# Substitutions in a minibinder against a STAS/SEC14 domain-containing protein

The target was a STAS/SEC14 domain-containing protein from Flavobacteriaceae.

Target sequence: MKENIPDSTYAPPTWKHHNNVEYINMDFSKLSSDEMVINFFADTLDLVLQRPDKSVRVFADVKSIKIKPSTMRVLKEYGKKGQPKVKKSVMVGTVGLVSLLMKVYVNYTGSKMKFFTDYDIAMEYLTSD

Starting binder sequence: SPHADLQALLRRLLRLTRENGITGLADMVEYPLDLVDDAPPGAGDDNPSIREDVASFSAMGDDELVEPARAANRHLFD

Predicted starting complex, target first:
Amino acid sequence: MKENIPDSTYAPPTWKHHNNVEYINMDFSKLSSDEMVINFFADTLDLVLQRPDKSVRVFADVKSIKIKPSTMRVLKEYGKKGQPKVKKSVMVGTVGLVSLLMKVYVNYTGSKMKFFTDYDIAMEYLTSD
Amino acid sequence: SPHADLQALLRRLLRLTRENGITGLADMVEYPLDLVDDAPPGAGDDNPSIREDVASFSAMGDDELVEPARAANRHLFD
Repeated sequence: MKENIPDSTYAPPTWKHHNNVEYINMDFSKLSSDEMVINFFADTLDLVLQRPDKSVRVFADVKSIKIKPSTMRVLKEYGKKGQPKVKKSVMVGTVGLVSLLMKVYVNYTGSKMKFFTDYDIAMEYLTSD
Repeated sequence: SPHADLQALLRRLLRLTRENGITGLADMVEYPLDLVDDAPPGAGDDNPSIREDVASFSAMGDDELVEPARAANRHLFD
């Protein structure tokens, strides 16, 4: 269930372009609560489900993500529902054990997301074939 | 096996974080551990990035692993 957020600072996910290639930009920097993160994922899923299978490119920048373990359960279900639509996906902004934990979460939910430390390299990978 | 090595590391992290009072991360580790425990043997074995991370962290002694655990806890929970 999508929680109601009447906060004017909420910025929903948006389609963006890099070198004329469309992608979903998932930037968590303005998401100040688990409720906002959940709504952001739900809104992302709504956009993604409207597209053909294996057509969506996802850029996830998680350097500022703050989430509780219970929230991860909800995000797992959203991620699984969206996976058939994803052509390529990347994550930046993790280091150390956070990187390992995110990789395990992503891998065991069926995602082929690739992890990068360099933003520009991640974007070039995402928008190439 | 890579699956068993990952399980062992995650269980070790869970124990270590609980023993050192790193409770936010302990709660977070339970989740990936449940995913791995519920998966068939061999799931995820084809992920070289996970295998490399598991090898790196598994080579650390318990005292060495505490600081990476505290850093991860700060990243996620501040």

All structures and binding outcomes here were computed, and none was measured.

## p.Ser56Ala/p.Glu67Ala

The first variant trimmed two polar binder residues to alanine, Ser56 in helix 3 and Glu67 in helix 4. Neither had a consistent contact with the target.

It ranked about level with the starting design, which remained the running best. The alanines found no partners either. Farther along, binder Leu76 gained a main-chain hydrogen bond with target Ile67, and binder Phe77 settled against target Ile67 and Lys68, with no net predicted benefit.

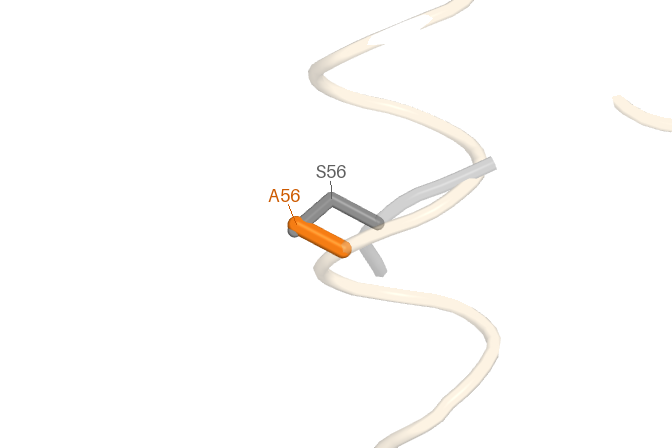
The p.Ser56Ala site, with the old side chain gray and the new one orange; target residues, blue in close-ups, were too distant to draw. Each close-up shows one of several predicted models, with close polar atoms joined by dashes; the text goes by what most predictions agree on, which may be fewer bonds.

## p.Glu67Ala

Binder Glu67, which had no regular partner on the target, was next replaced alone.

Predicted binding was essentially unchanged, and the substitution was not kept. Ala67 also stayed out of the interface, suggesting that the charge here mattered little.

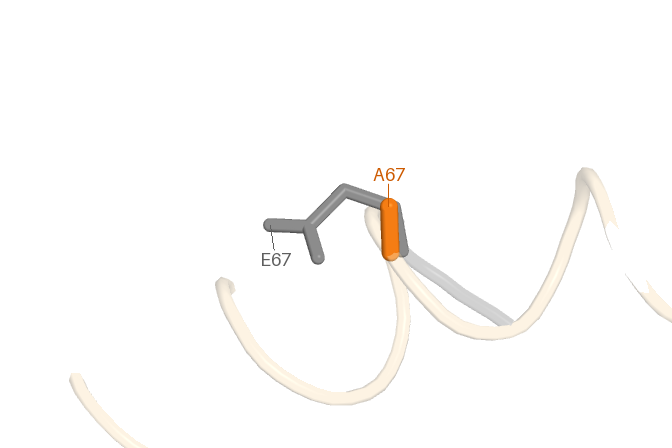
The p.Glu67Ala site, with no target residue near enough to show.

## p.Asn47Ser/p.Ala69Glu

Asn47, in the binder loop before helix 3, hydrogen-bonded to target Asn107. Ala69, in helix 4, grazed target Leu97.

The pair was predicted to weaken binding and was dropped. Ser47 scarcely reached target Asn107, and Glu69 had no lasting contact. Binder Pro68 also left target Leu97, while binder Met28 shifted from target Pro69 and Met72 to Val98. Serine may have been too short for the hydrogen bond, or glutamate may have disturbed helix 4 beside a hydrophobic surface.

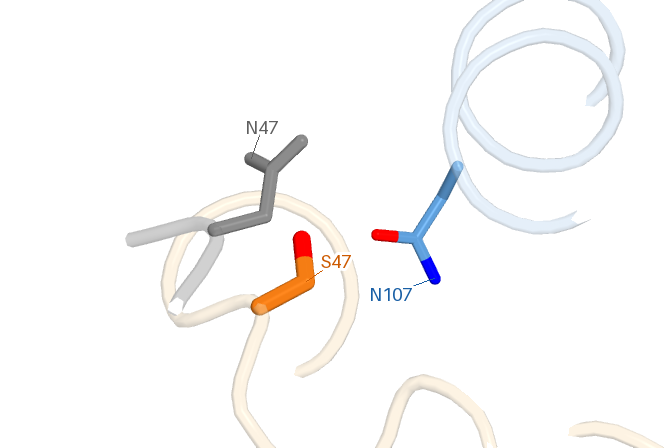
The p.Asn47Ser substitution beside target Asn107.

## p.Leu9Val/p.Asp78Glu

Leu9, in the binder's first helix, lightly touched target Leu100, and the binder's terminal Asp78 brushed target Lys66.

The calculation showed no real preference, so the starting design stayed. Val9 and Glu78 kept the same marginal contacts, as might be expected of conservative changes. New contacts from binder Tyr31 to target Lys76 and from binder Phe77 to target Ile67 brought no evident advantage.

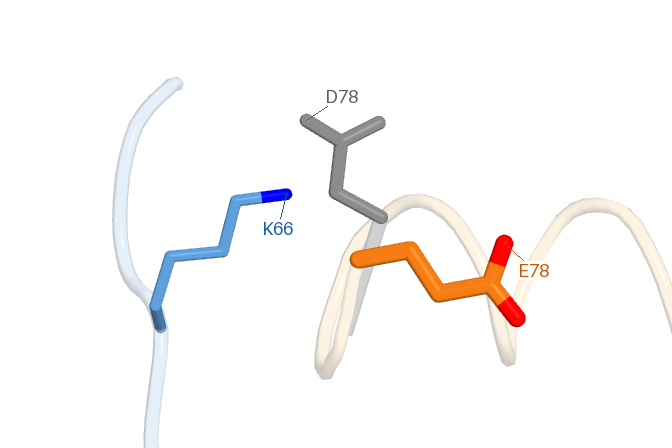
The p.Asp78Glu substitution beside target Lys66.

## p.Phe77Leu

At the end of helix 4, binder Phe77 made only glancing contact with target Lys66, Ile67 and Pro69.

With leucine there, the design was predicted to bind far better and became the running best. Leu77 itself only skimmed target Lys66, Ile67 and Lys68, but its neighbors engaged more closely. Binder Leu76 formed a main-chain hydrogen bond with target Ile67, and binder His75 bonded to the backbone of target Val62. Binder Leu35 also reached target Thr109.

The smaller side chain probably let the helix end seat against the target loop. The Leu76 bond alone was an unlikely explanation, since it had appeared in the first variant without benefit.

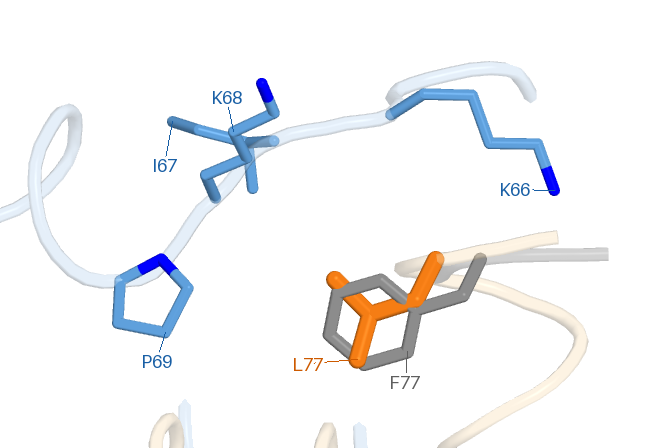
The p.Phe77Leu substitution with target Lys66, Ile67, Lys68 and Pro69.

## p.Leu9Phe

With Leu77 carried forward, binder Leu9, still just within reach of target Leu100, became phenylalanine.

This variant ranked far lower and was discarded. It could not be placed reliably on the target, so its contacts could not be read. Since valine had been tolerated here, the bulky ring may have crowded the packing around helix 1.

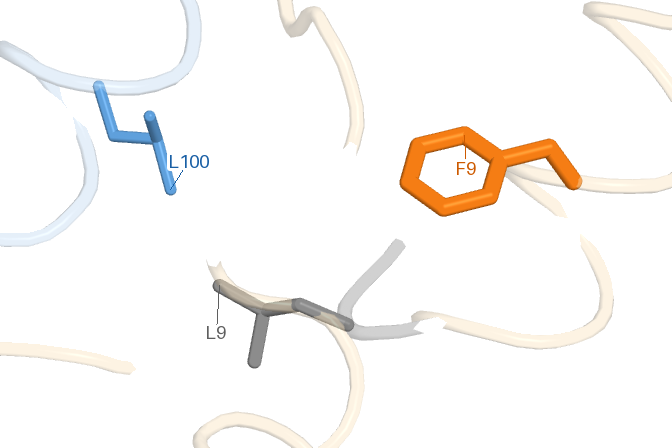
The p.Leu9Phe variant laid onto the earlier design's pose, with target Leu100.

## p.Asp27Glu/p.Ala43Leu

Binder Asp27, in helix 2, rested on target Pro69. Ala43, in the following loop, hydrogen-bonded through its backbone to target Tyr108.

The ranking hardly moved, and neither substitution was retained. Both contacts survived, and Leu43 added side-chain packing on target Tyr108. Binder Tyr31 gained contact with target Lys76, while binder Met28 lost target Lys68. More hydrophobic surface on this loop apparently offered little.

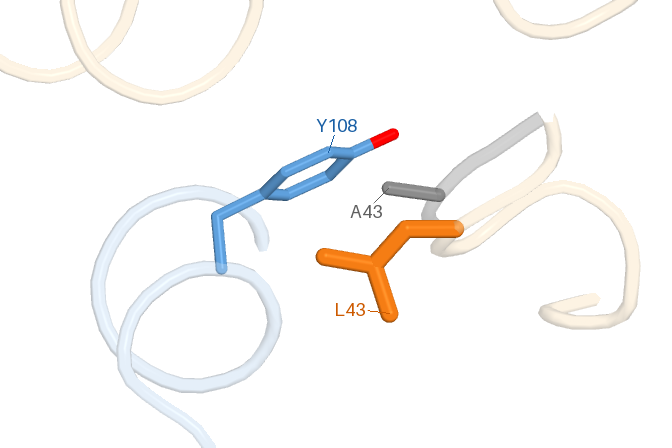
The p.Ala43Leu substitution beside target Tyr108.

## p.Met28Trp/p.Arg74Trp

Binder Met28, in helix 2, lay against target Lys68, Pro69 and Met72. Arg74, in helix 4, used its backbone to hydrogen-bond to target Lys66.

The double tryptophan variant was predicted to bind about as well as the running best and was not adopted. Trp74 kept the backbone bond. Trp28 hydrogen-bonded to the backbone of target Ile67 and spread across target Ile67, Pro69, Met72, Leu101, Met102 and Tyr105. Either this broader packing added little or Trp74 offset it; the contacts did not settle which.

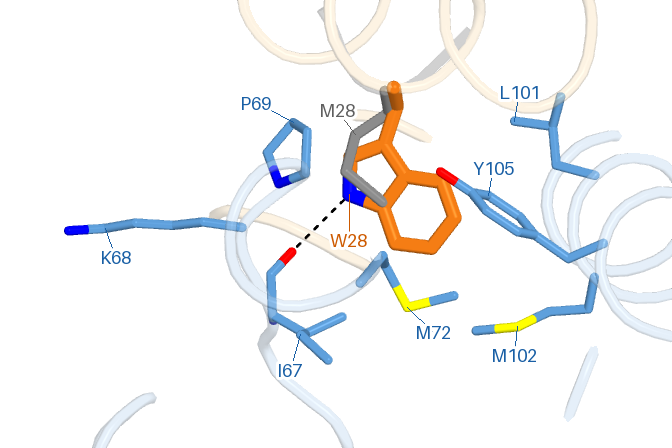
The p.Met28Trp substitution among target Ile67, Lys68, Pro69, Met72, Leu101, Met102 and Tyr105.

## p.Leu35Ile/p.His75Gln

In helix 2, binder Leu35 contacted target Tyr105, Tyr108 and Thr109. Binder His75 hydrogen-bonded to the target backbone at Val62 and Lys63, bonded through its own backbone to target Lys66, and leaned on target Val98.

The calculation was indifferent to the pair, leaving the running best in place. Ile35 lost target Thr109 but held the tyrosines. Gln75 exchanged the bonds to target Val62 and Lys63 for one to the backbone of target Gly93 and kept its other contacts. The target's loops seemed to offer alternative partners for a polar side chain.

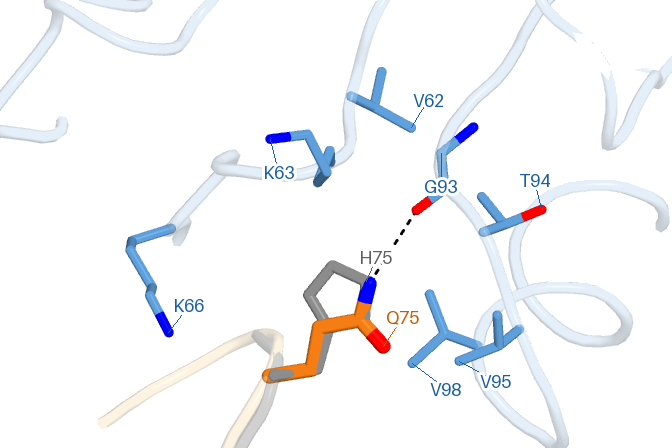
The p.His75Gln substitution with nearby target residues, including Val62, Lys63, Lys66, Gly93 and Val98.

## p.Leu13Asp/p.Asp78Tyr

Binder Leu13, in helix 1, sat against target Leu97, whereas binder Asp78 had only a slight contact with target Lys66.

The result was a far poorer predicted binder, and it was set aside. Tyr78 did lie against target Lys66, but Asp13 nearly lost target Leu97, and binder Pro68 lost its packing there too. Binder His75 gave up its bond to target Val62. A carboxylate beside a hydrophobic patch was the likelier cause, given the cost of stripping away its water, although neither substitution was tested alone.

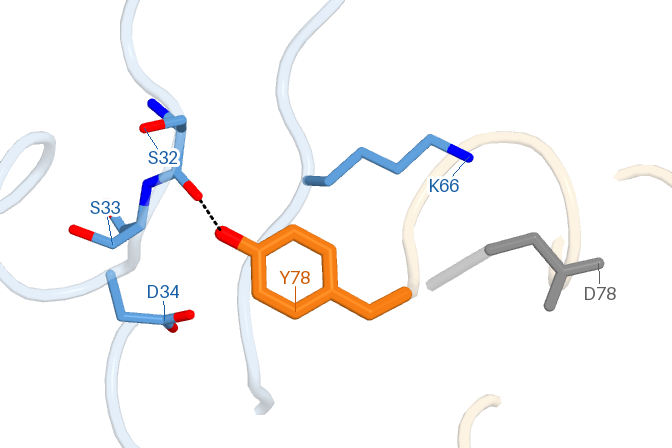
The p.Asp78Tyr substitution with target Ser32, Ser33, Asp34 and Lys66.

## p.Asp34Tyr

Binder Asp34, in helix 2, formed a salt bridge with target Arg73.

Tyrosine left predicted binding about where it was and was not carried forward. Tyr34 found no stable partner, and binder Tyr31 lost its packing on target Met72. The salt bridge appeared dispensable, as ion pairs open to solvent often are.

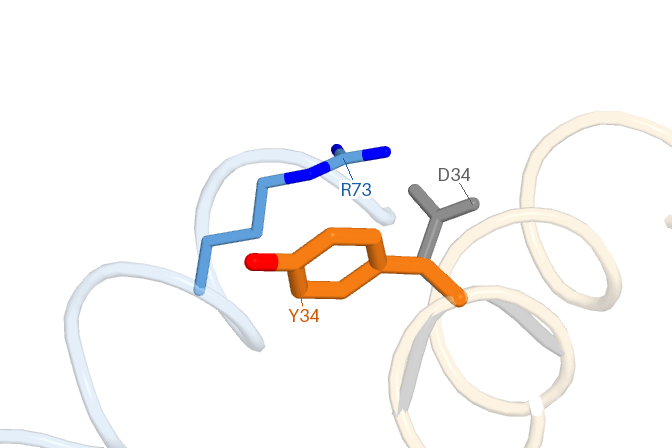
The p.Asp34Tyr substitution beside target Arg73.

## p.Leu6Phe/p.Phe57Ala

Binder Leu6, in helix 1, touched target Val104 and Tyr108. From helix 3, Phe57 covered target Gly96, Leu97 and Leu100.

This combination was strongly disfavored by the calculation and went no further. Phe6 retained only target Tyr108, and Ala57 hardly reached target Leu97. Some contacts formed elsewhere, but binder Val29, Leu35 and Asn47 lost theirs with target Leu101, Thr109 and Asn107, respectively. Removing the ring at 57 plausibly uncovered hydrophobic surface, while adding one at 6 may have displaced neighboring contacts. Their shares of the loss could not be separated.

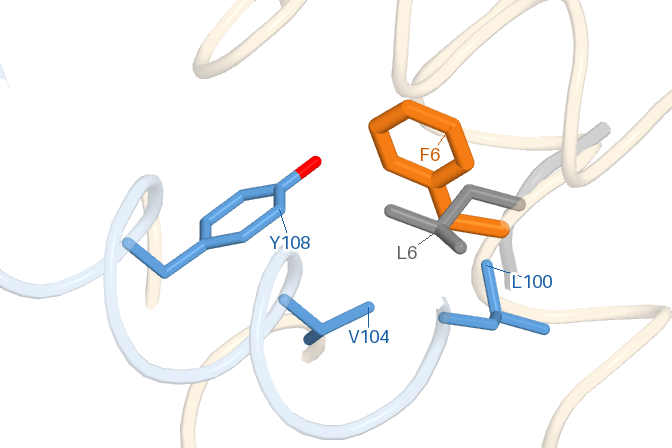
The p.Leu6Phe substitution with target Leu100, Val104 and Tyr108.

## p.Met28Arg

Arginine replaced binder Met28, which lay on target Lys68, Pro69 and Met72.

The variant ranked alongside the running best without displacing it. Arg28 hydrogen-bonded to the backbone of target Ile67 and packed only against target Pro69. Binder Arg74 and His75 lost hydrogen bonds to the target loop, while binder Pro32 gained packing on target Leu101. These gains and losses may have roughly cancelled.

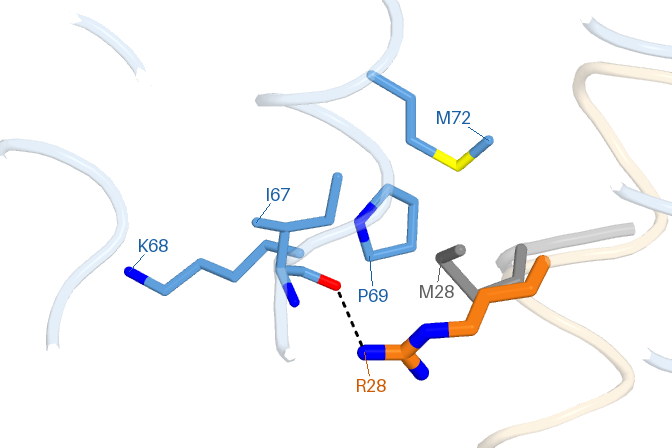
The p.Met28Arg substitution with target Ile67, Lys68, Pro69 and Met72.

## p.His3Gln/p.Met28Trp

Binder His3, early in helix 1, just brushed target Tyr108. It was changed together with Met28, whose target partners were still Lys68, Pro69 and Met72.

The pair was predicted to strengthen binding, and both substitutions joined Leu77 in the running best. Gln3 made no persistent contact. Trp28 hydrogen-bonded to the backbone of target Ile67 and nestled among target Ile67, Pro69, Met72, Leu101 and Met102. Binder Gly44 and Asn47 gained contacts with target Asn107, though binder Leu35 left target Tyr108.

An indole, with its broad nonpolar face and NH donor, seemed well suited to this site. Still, Trp28 had brought no gain alongside Trp74, so its effect may have depended on context, or Gln3 may have contributed indirectly.

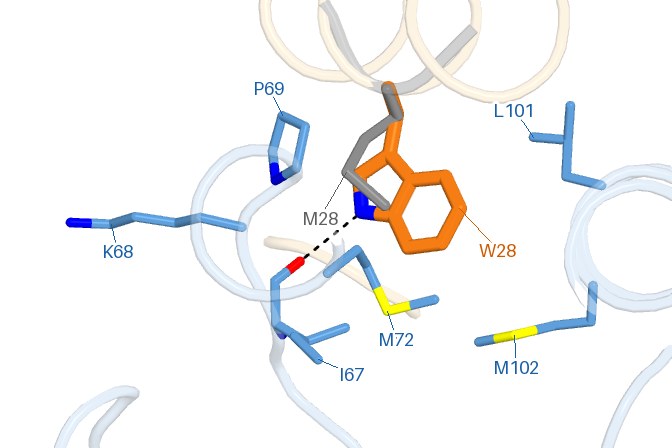
The p.Met28Trp substitution among target Ile67, Lys68, Pro69, Met72, Leu101 and Met102.

## p.Leu77Ser

In the new running best, binder Leu77 remained in faint contact with target Lys66, Ile67 and Lys68.

The serine variant was predicted to bind worse, so leucine stayed. Ser77 had no regular target contact, and binder Trp28 lost its packing on target Leu101. Taken with the phenylalanine result, this suggested that a medium-sized hydrophobic residue at 77 supported the surrounding interface.

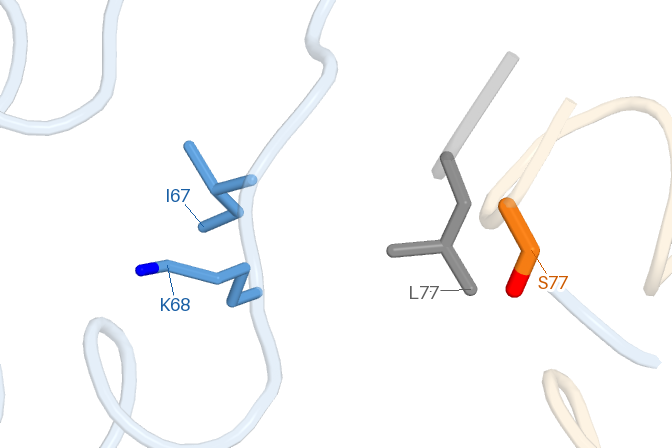
The p.Leu77Ser substitution with target Ile67 and Lys68.

## p.Trp28Met/p.Pro68Ser

Binder Trp28 spanned target Ile67, Pro69, Met72, Leu101 and Met102 and bonded to the Ile67 backbone. Binder Pro68, in helix 4, rested on target Leu97.

The variant ranked lower and was not kept. Met28 returned to target Lys68, Pro69 and Met72 without the hydrogen bond, and binder Asp27 regained target Pro69. Ser68 still contacted target Leu97. The loss was consistent with a useful role for tryptophan, but exchanging a rigid, nonpolar proline for serine could also have carried a cost.

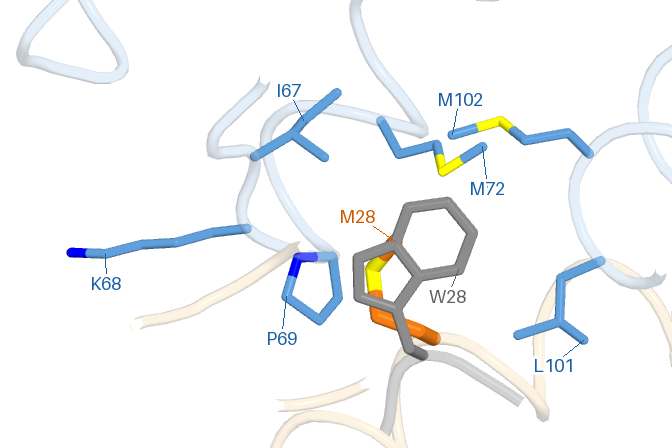
The p.Trp28Met substitution among target Ile67, Lys68, Pro69, Met72, Leu101 and Met102.

## p.Tyr31Phe

Binder Tyr31, in helix 2, lay against target Met72, Arg73 and Tyr105.

Removing its hydroxyl made no appreciable difference to predicted binding, and tyrosine was retained. Phe31 had the same partners, which implied that the ring did most of the work.

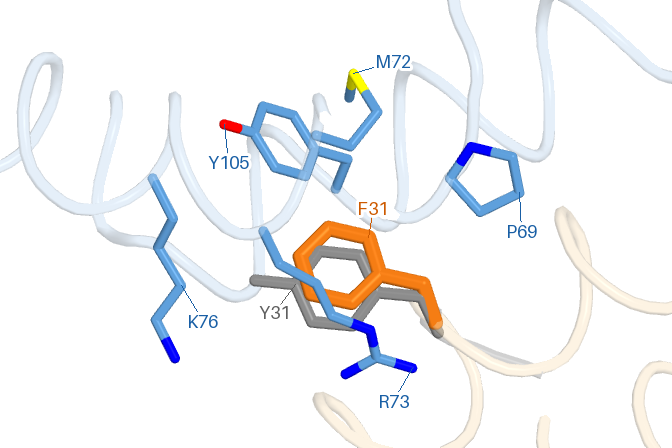
The p.Tyr31Phe substitution with target Pro69, Met72, Arg73, Lys76 and Tyr105.

## p.His75Tyr

Binder His75 hydrogen-bonded to the target backbone at Val62 and Lys63, packed against target Lys63 and Val98, and bonded through its main chain to target Lys66.

Tyrosine gave a comparable predicted binder, and the running best stood. Tyr75 traded the bond to target Lys63 for one to the backbone of target Gly93 and preserved the rest. As with glutamine, a different donor appeared able to find backbone partners here.

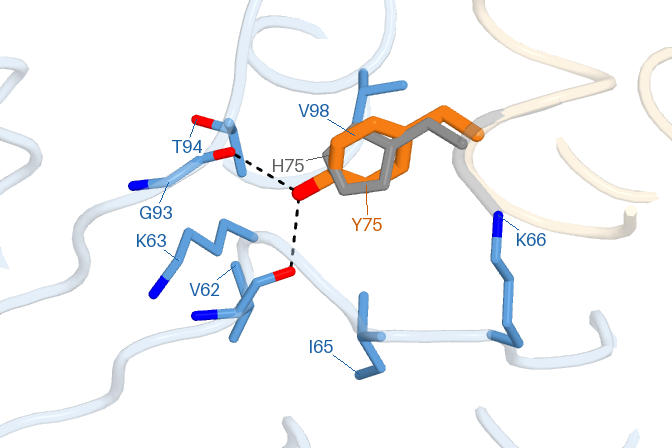
The p.His75Tyr substitution with nearby target residues, including Val62, Lys63, Lys66, Gly93 and Val98.

## The final design: p.His3Gln/p.Met28Trp/p.Phe77Leu

The best design overall carried these three substitutions. It ranked far higher than the starting design, and its interface was modelled with confidence.

Final binder sequence: SPQADLQALLRRLLRLTRENGITGLADWVEYPLDLVDDAPPGAGDDNPSIREDVASFSAMGDDELVEPARAANRHLLD

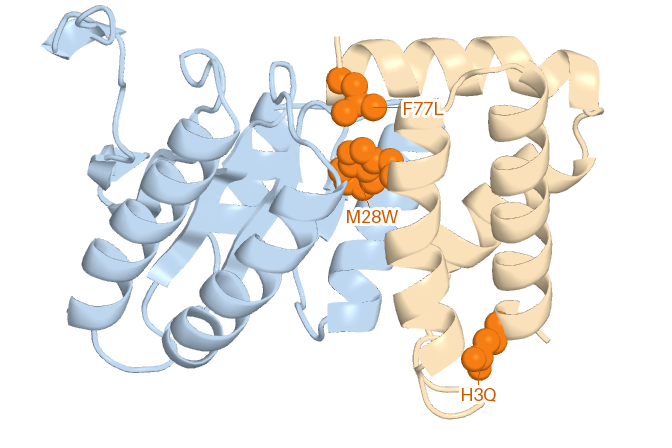
The final complex, with the target pale blue, the binder pale orange and the side chains changed by p.His3Gln/p.Met28Trp/p.Phe77Leu as orange spheres.

The predictions favored nonpolar cover along the target helix from Leu97 to Thr109, supplied by binder Leu6, Leu13, Val29, Pro32, Leu35, Val36, Phe57 and Pro68. Polar contacts bordered it, with binder Asn47 meeting target Asn107, and binder Ser49 and Asp53, neither of which was varied, meeting target Lys103.

Against the target's Val62 to Lys68 loop, the favored design used hydrogen bonds from binder residues 74 to 76, followed by leucine at 77, the clearest single gain. Histidine, glutamine and tyrosine all served at binder position 75, and either tyrosine or phenylalanine at 31. Tryptophan at 28 bridged the target's loop and helices and was probably helpful, though never tested alone. The salt bridge from binder Asp34 seemed optional.

The calculations argued against phenylalanine at binder position 9 and against phenylalanine or serine at 77. Less certainly, because the substitutions came in pairs, they disfavored a charge at 13, a shorter side chain at 47, and a larger residue at 6 combined with loss of the ring at 57.